Researcher: Which surface of the target, a Gp49 family protein from Pseudomonadota, does this antibody Fv cover?

Target: MLNDQAVEQEIQEKGLTAPRVTVDHIFSMMNRVSFFFSQPAGTTSTFCHAYLDQKFYLATGHSACVSPENFDAELGRTIAERNVREQVSKRLWELEGYRLYAQLNGEKPIT

Starting Fv: VH: DVQLQESGPSLVKPSQTLSLTCSVTGDSVTRFYWSWIRKFPGNRLEYMGYVQFDGDTFYNPSLKSRISITRDTSKNQYYLDLNSVTTEDTATYYCANLNNFYWGQGTLVTVSA VL: DIVLTQSPATLSVTPGNSVSLSCRASQSIKYYLHWYQQKSHESPRLLIKYARARESGIPSRFSGSGSGTDFTLSINSVETEDFGMYFCQQGFLLMATFGGGTKLEIK

Backbone model:
């Protein structure tokens, strides 16, 4: 898997400076993400719901264990958080990629 | 500019509760995550826990039975209560928002008879 | 927990020479590794965020590299004001963890 920093450096070395979504832009967006956790009573499930700016839904991560005696509420939160962070990054790249595409192609605002 | 400032006692006796206040200016305690972090003599840093934008909390498991983090949104402050302290709780305490890399100046709390 | 191991614990250097400080994570944290400098009686000062992005106002002699589990902070031509403690911090999870620190001292 290519290193994102190495890819950025190669882009600059090759003069590929047309508008694009950058790694730094996505990192700045990750700072706007908030996580809500829930652990429904009677289950071994932990959910982590991610929102941009505390309002715009991005993704949900989930953890669970088959055997109830293996349930650990704090571990469940950690696993669910880890899982949702992978989904959030992917979602932000997709959303920002489309937003840039629409800008470059002169798409009109939705009314 | 965002500023975080710790306040509270510098000396606490063993078995008592250590209580600290973080006053926040330039941002709201209803946004993101607001943390307490401490640095022990010997320079080890320990993340203690946070209160988040909706008031929910998360605590380091090593402190779970002793720690409480709360907030007052009308004063834009959040608080640390650490119960049943021992001399091993002597440290410099920081309030922080690590999402935005904000740190308070730190306050040394000594636990001593 | 994600454990961060910093090495060496102490690094003695003559001003003008260059050094590298290591931080190793017990599991992949991608690029979510931050570097701080902390001098006596001060709060941590952010140097490098997201493994490589130098914070505004930080001299260009500081640089960061690495990803996944192995990270390096490099200081080219160390100056006398650079002596102090250096910490790495993972921002991969909400519950942060910190390395044990590297003390940079004059040789």
């Amino acid at each position: 898997m290519l290193n994102d920093q190495a890819v950025e450096q190669e882009i600059q070395e090759k003069g590929l400076t047309a508008p694009r979504v950058t790694v730094d832009h996505i990192f700045s967006m990750m700072n706007r993400v908030s996580f809500f956790f829930s652990q429904p009573a009677g289950t071994t499930s932990t959910f982590c719901h991610a929102y941009l700016d505390q309002k715009f839904y991005l993704a949900t991560g989930h953890s669970a264990c088959v055997s109830p005696e293996n349930f650990d509420a704090e571990l469940g939160r950690t696993i669910a958080e880890r899982n949702v962070r992978e989904q959030v990054s992917k979602r932000l790249w997709e959303l920002e990629g489309y937003r840039l595409y629409a800008q470059l192609n002169g798409e009109k605002p939705i009314t | 500019d965002v500023q975080l400032q710790e306040s509270g006692p510098s000396l606490v006796k063993p078995s008592q509760t250590l209580s600290l206040t973080c006053s926040v200016t330039g941002d709201s305690v209803t946004r993101f995550y607001w943390s307490w972090i401490r640095k022990f003599p010997g320079n080890r840093l320990e993340y203690m826990g946070y209160v988040q934008f909706d008031g929910d909390t998360f605590y380091n498991p090593s402190l779970k039975s002793r720690i409480s983090i709360t907030r007052d949104t009308s004063k834009n402050q959040y608080y640390l209560d650490l119960n049943s302290v021992t001399t091993e709780d002597t440290a410099t305490y920081y309030c922080a928002n690590l999402n935005n890399f904000y740190w308070g100046q730190g306050t040394l709390v000594t636990v001593s008879a | 927990d994600i454990v961060l191991t910093q090495s060496p614990a102490t690094l003695s250097v003559t001003p003008g020479n260059s050094v590298s400080l290591s931080c190793r994570a017990s599991q992949s944290i991608k690029y979510y590794l931050h570097w701080y400098q902390q001098k006596s009686h001060e709060s941590p000062r952010l140097l490098i965020k997201y493994a490589r992005a130098r914070e505004s106002g930080i001299p260009s002699r500081f640089s960061g590299s690495g990803s996944g589990t192995d990270f390096t902070l490099s200081i080219n031509s160390v100056e006398t004001e650079d002596f102090g403690m250096y910490f790495c911090q993972q921002g991969f999870l909400l519950m942060a963890t910190f390395g044990g620190g590297t003390k940079l001292e004059i040789k």

Modeller: It covers a helix bearing D24, F27 and N31, a strand including S34 to F37, and a helical face from E74 to E86. Structures and binding changes alike are a model's predictions for each variant, not measurements. Binder residues carry HC or LC for heavy or light chain, and unmarked residues are the target's. Numbering runs sequentially along each chain.

Researcher: What does HC F101Y/LC Y50W do?

Modeller: HC F101 in CDR-H3 has no stable contact, while LC Y50 in CDR-L2 rests on F27 and hydrogen-bonds to N31. The predicted gain is large, and this becomes the parent sequence. HC Y101 now bonds to N31, and LC W50 covers F27, M30 and N31. The added hydroxyl and broader ring may both contribute.

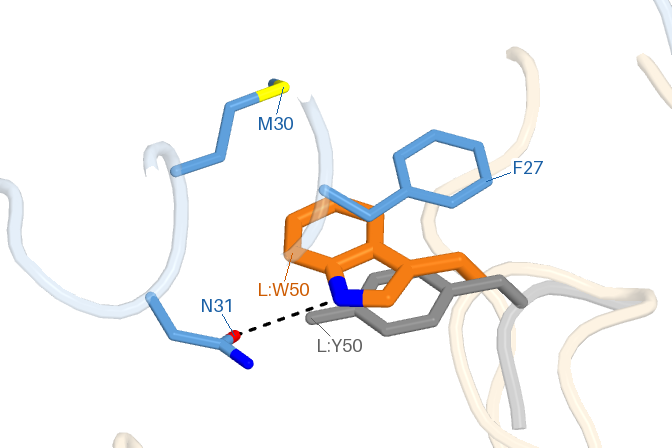
LC Y50W beside F27, M30 and N31, with the old side chain gray, the new one orange and target residues blue. Dashes in these pictures mark polar contacts in a single prediction; the text counts only contacts that most of the models share.

Researcher: And HC Y33W/LC W50I?

Modeller: HC Y33 in CDR-H1 touches S34 and bonds to the F35 backbone, and LC W50 covers the F27 patch. Computed binding goes down sharply. No reliable pose emerges, so the cause is unclear.

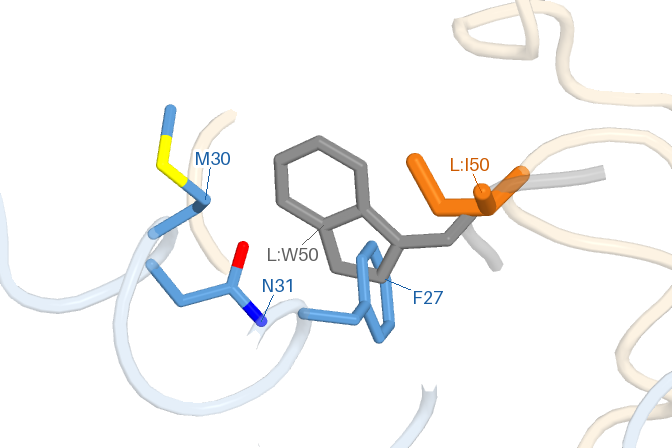
LC W50I with F27, M30 and N31.

Researcher: What about HC Q52V/LC R52N?

Modeller: HC Q52 in CDR-H2 grazes F35, while LC R52 lies against Q5 and forms a salt bridge with D24. The predicted effect is strongly negative. The binder cannot be placed with confidence, though losing the charge pair is a plausible cause.

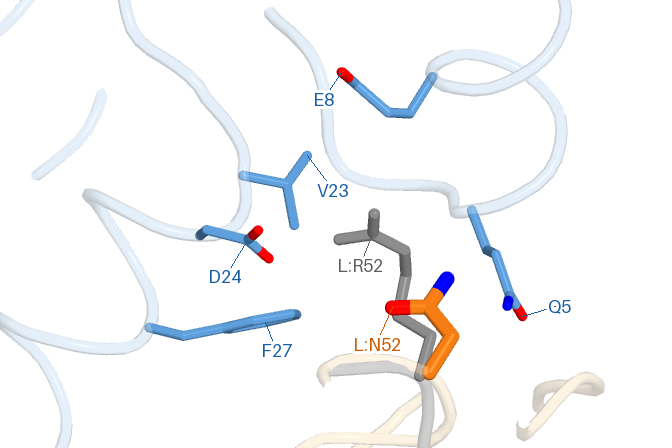
LC R52N, overlaid on the parent pose, with Q5, E8, V23, D24 and F27.

Researcher: How does HC Y101M/LC R52S fare?

Modeller: HC Y101 bonds to N31, and LC R52 meets Q5 and D24. This mutant is predicted to weaken binding greatly. HC M101 finds no lasting partner and LC W50 leaves M30, although LC S52 and LC W50 both bond to Q5. Those bonds apparently cannot replace the links to N31 and D24.

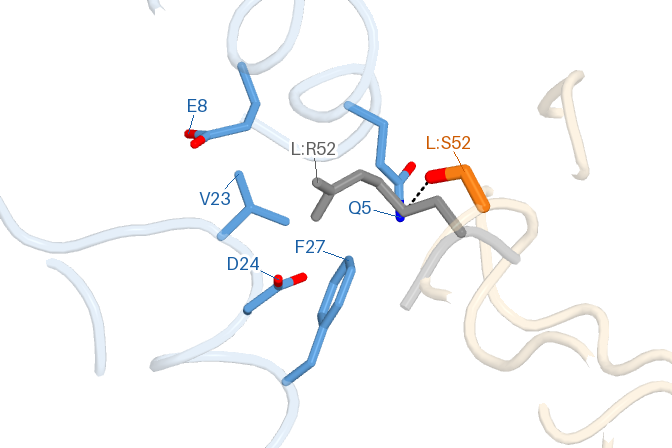
LC R52S with Q5, E8, V23, D24 and F27.

Researcher: And HC N99Q/HC Y101F?

Modeller: HC N99 skims N31 and V33, near the bond from HC Y101 to N31. The result is a predicted loss. HC Q99 bonds to the N31 and V33 backbones, but HC F101 only brushes N31, and contacts with R32 and R85 fall away elsewhere. The missing hydroxyl may be partly responsible.

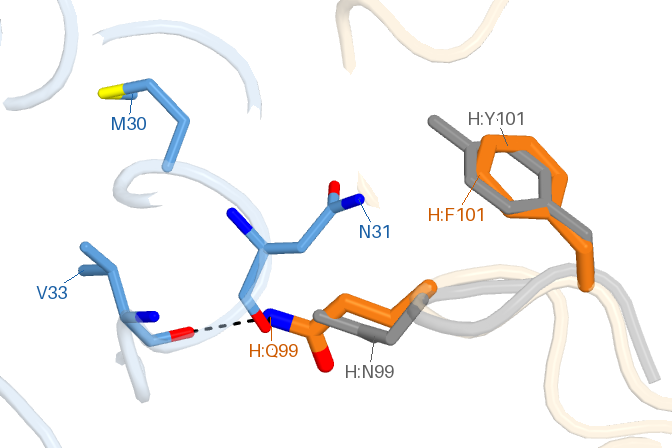
HC N99Q/HC Y101F with M30, N31 and V33.

Researcher: What happens with HC F53P/LC Y31G?

Modeller: HC F53 lies on S34, F36 and Q54, and LC Y31 in CDR-L1 on F27 and M30. Computed binding holds about level, and the parent sequence stays. HC P53 keeps only Q54, and LC G31 hardly reaches the target. New contacts, including HC D54 on F36 and LC Y32 on F27, may compensate.

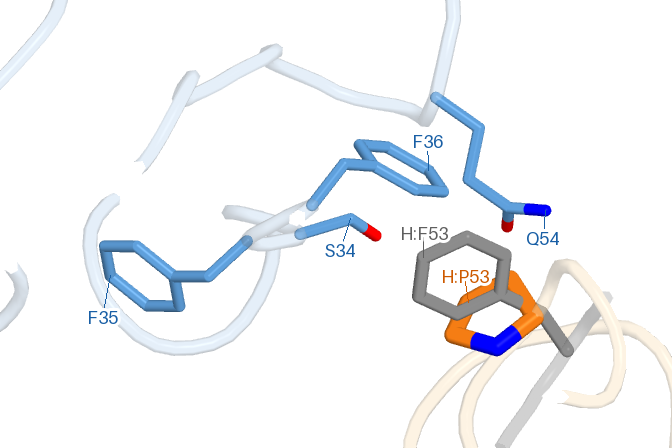
HC F53P with S34, F35, F36 and Q54.

Researcher: And HC D54N alone?

Modeller: HC D54 in CDR-H2 just grazes F36. The change is predicted to strengthen binding and joins the parent sequence. HC N54 settles against F36, framework residue HC K64 pairs with E74, and LC Y31 reaches D4. A neutral side chain probably sits more easily than a carboxylate beside the aromatic ring.

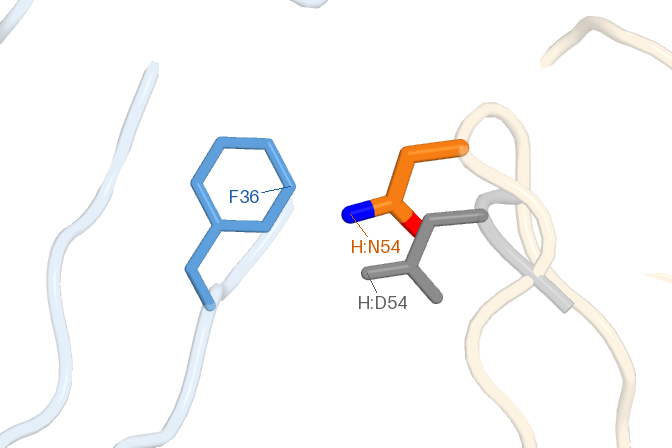
HC D54N with F36.

Researcher: What does LC L94P do?

Modeller: LC L94 in CDR-L3 nestles against F35, F37 and E81, and its backbone bonds to E81. The predicted loss is large, with no dependable pose. Proline lacks both leucine's reach and a backbone NH, and either could matter.

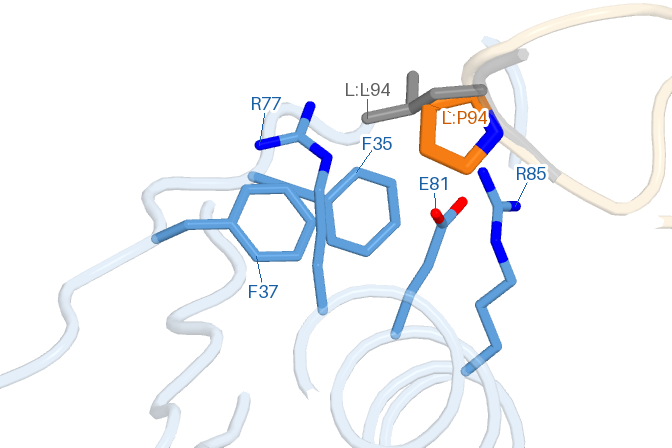
LC L94P, overlaid on the parent pose, with F35, F37, R77, E81 and R85.

Researcher: How about LC W50Y/LC R52Y?

Modeller: In the current parent sequence, LC W50 touches D24, F27 and S28, and LC R52 meets Q5 and D24. Computed binding goes down. LC Y50 contacts F27 and M30 and bonds to N31, while LC Y52 lies on Q5, V23 and F27. That packing seemingly fails to make up for the larger ring and the salt bridge.

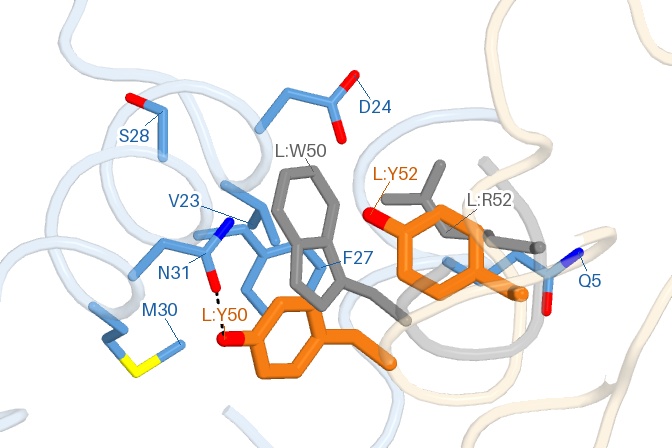
LC W50Y/LC R52Y with Q5, V23, D24, F27, S28, M30 and N31.

Researcher: And LC L94E?

Modeller: The leucine sits against F35, F37 and E81. Glutamate is predicted to impair binding severely. Its placement is uncertain, but an acid would likely suit neither the two phenyl rings nor the negative E81.

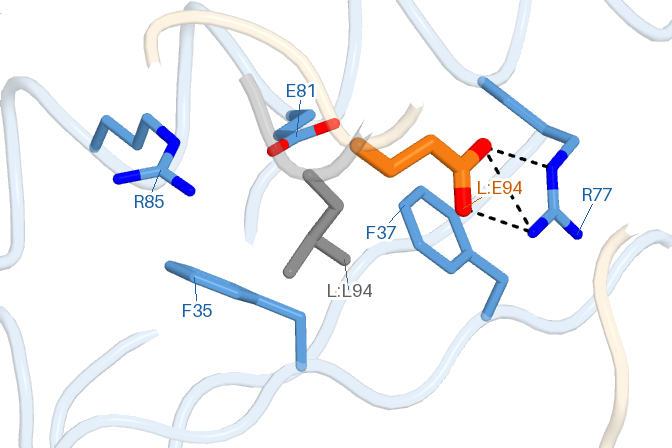
LC L94E with F35, F37, R77, E81 and R85.

Researcher: What about LC Y31N/LC L94F?

Modeller: LC Y31 touches D4 and F27 and bonds to the D4 backbone, while LC L94 occupies its site by F35 and F37. The predicted effect is strongly negative, leaving no trustworthy pose. Phenylalanine may be too bulky there, but the two changes cannot be separated.

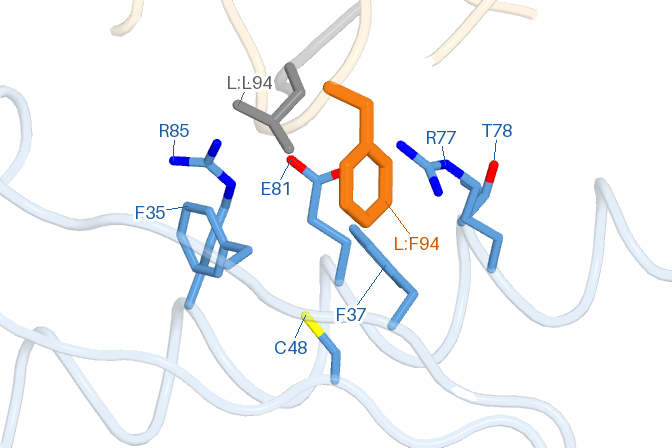
LC L94F, overlaid on the parent pose, with F35, F37, C48, R77, T78, E81 and R85.

Researcher: And HC F32N/HC Y50D?

Modeller: HC F32 leans on R32 and makes a backbone bond to Q54, and HC Y50 bonds to R77. This pair is predicted to weaken binding. HC N32 merely brushes N31 and Q54, HC D50 holds no contact, and HC N99 loses its bond to N31. Both replacements may be too short to reach the old partners.

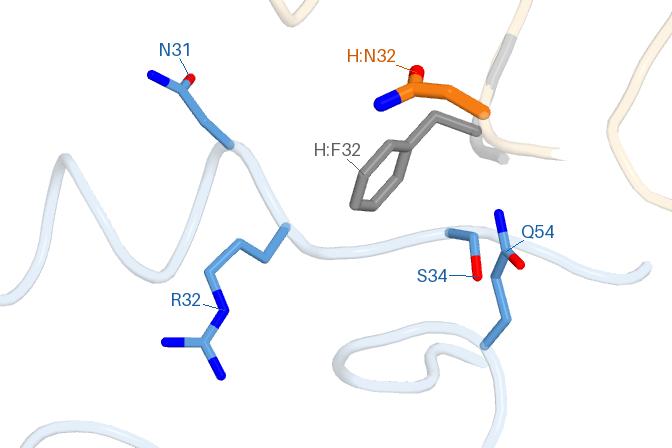
HC F32N with N31, R32, S34 and Q54.

Researcher: What does HC R31K do?

Modeller: HC R31 in CDR-H1 scarcely meets Q54. The predicted effect is neutral, and the change is not kept. Lysine is equally peripheral and preserves the charge, which probably explains it.

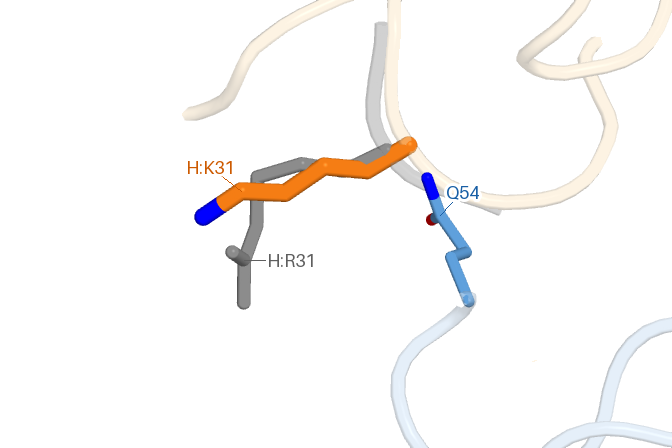
HC R31K with Q54.

Researcher: How does LC F92V/LC L94R fare?

Modeller: LC F92 rests on R82 with a backbone bond to R85, and LC L94 contacts F35, F37 and E81. Computed binding goes down. LC V92 loses both partners. LC R94 keeps F37 and forms a salt bridge with E81, but gives up F35 and the backbone bond and approaches the positive R77. Those costs may outweigh the new charge pair.

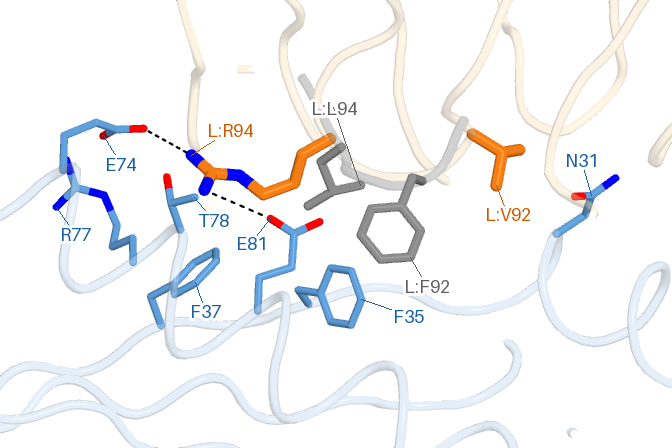
LC F92V/LC L94R with N31, F35, F37, E74, R77, T78 and E81.

Researcher: And HC N54S?

Modeller: HC N54 lies against F36. Computed binding is essentially unchanged, so asparagine stays. HC S54 has no steady contact, while HC Y101 gains packing against N31. This suggests that shedding aspartate's charge matters more than touching F36.

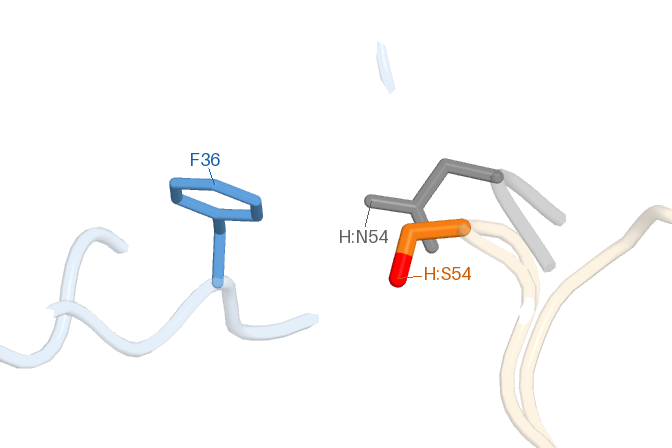
HC N54S with F36.

Researcher: What about HC F32L/LC A53Q?

Modeller: HC F32 contacts R32 and Q54, and LC A53 in CDR-L2 barely reaches D24. The predicted effect is positive, and this becomes the parent sequence. HC L32 still leans on R32, while LC Q53 lies against D24 and hydrogen-bonds to it. The longer polar side chain plausibly helps, though neither change appears alone.

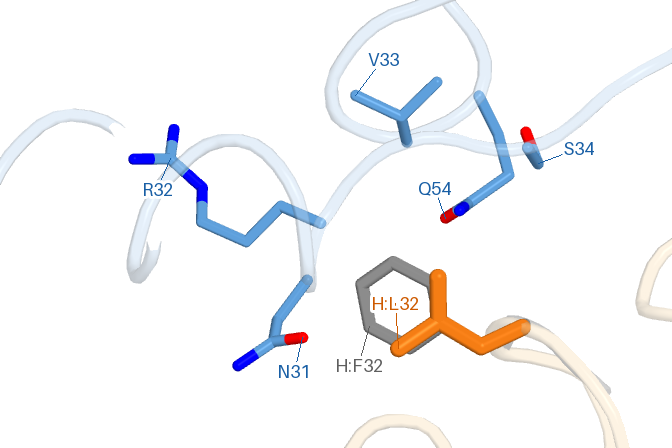
HC F32L with N31, R32, V33, S34 and Q54.

Researcher: And HC N99L/LC K30F?

Modeller: HC N99 bonds to the N31 backbone, and LC K30 forms a salt bridge with E86. This mutant brings a predicted loss. HC L99 only skims N31 and V33, LC F30 has no stable partner, and HC Y50 lets go of R77. The likely reason is that nonpolar side chains can make neither the hydrogen bond nor the salt bridge.

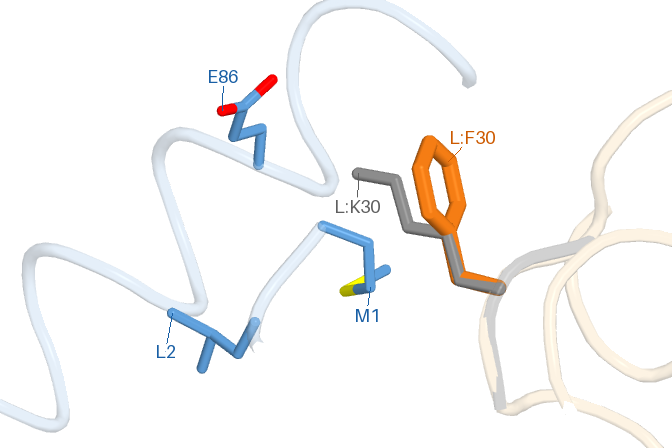
LC K30F with M1, L2 and E86.

Researcher: Which design comes out best overall?

Modeller: The one carrying HC F32L/HC D54N/HC F101Y/LC Y50W/LC A53Q. It shows a large predicted gain over the start, with moderate confidence in the modelled interface.

Its sequence: VH: DVQLQESGPSLVKPSQTLSLTCSVTGDSVTRLYWSWIRKFPGNRLEYMGYVQFNGDTFYNPSLKSRISITRDTSKNQYYLDLNSVTTEDTATYYCANLNNYYWGQGTLVTVSA VL: DIVLTQSPATLSVTPGNSVSLSCRASQSIKYYLHWYQQKSHESPRLLIKWARQRESGIPSRFSGSGSGTDFTLSINSVETEDFGMYFCQQGFLLMATFGGGTKLEIK

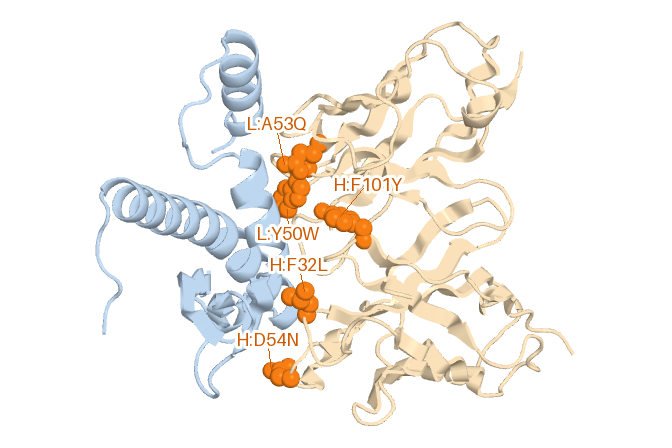
The final complex, with the target pale blue, the binder pale orange and side chains that differ from the start as orange spheres.

Researcher: What does this target want from a binder?

Modeller: The predictions favor leucine at LC 94, against F35, F37 and E81, and an uncharged residue at HC 54. Single changes support both, whereas the other preferences rest on paired changes and modelled contacts.

Around F27 they favor a broad aromatic, LC W50, with hydrogen bonds to N31 from HC Y101 and HC N99. D24 appears to want a polar partner. Every mutant replacing LC R52 is a predicted loss, although in the final model that arginine touches only Q5 and LC Q53 engages D24. Along the strand, HC Y33 and HC Q52 bond to the F35 backbone, and a hydrophobic residue at HC 32 meets nearby R32. On the other helical face, HC Y50 bonds to R77, LC F92 covers R82 and R85, and LC K30 pairs with E86.

The predictions argue against proline, charge or an aromatic ring at LC 94, an acid at HC 54, and trading the polar partners of N31, D24 or E86 for nonpolar bulk.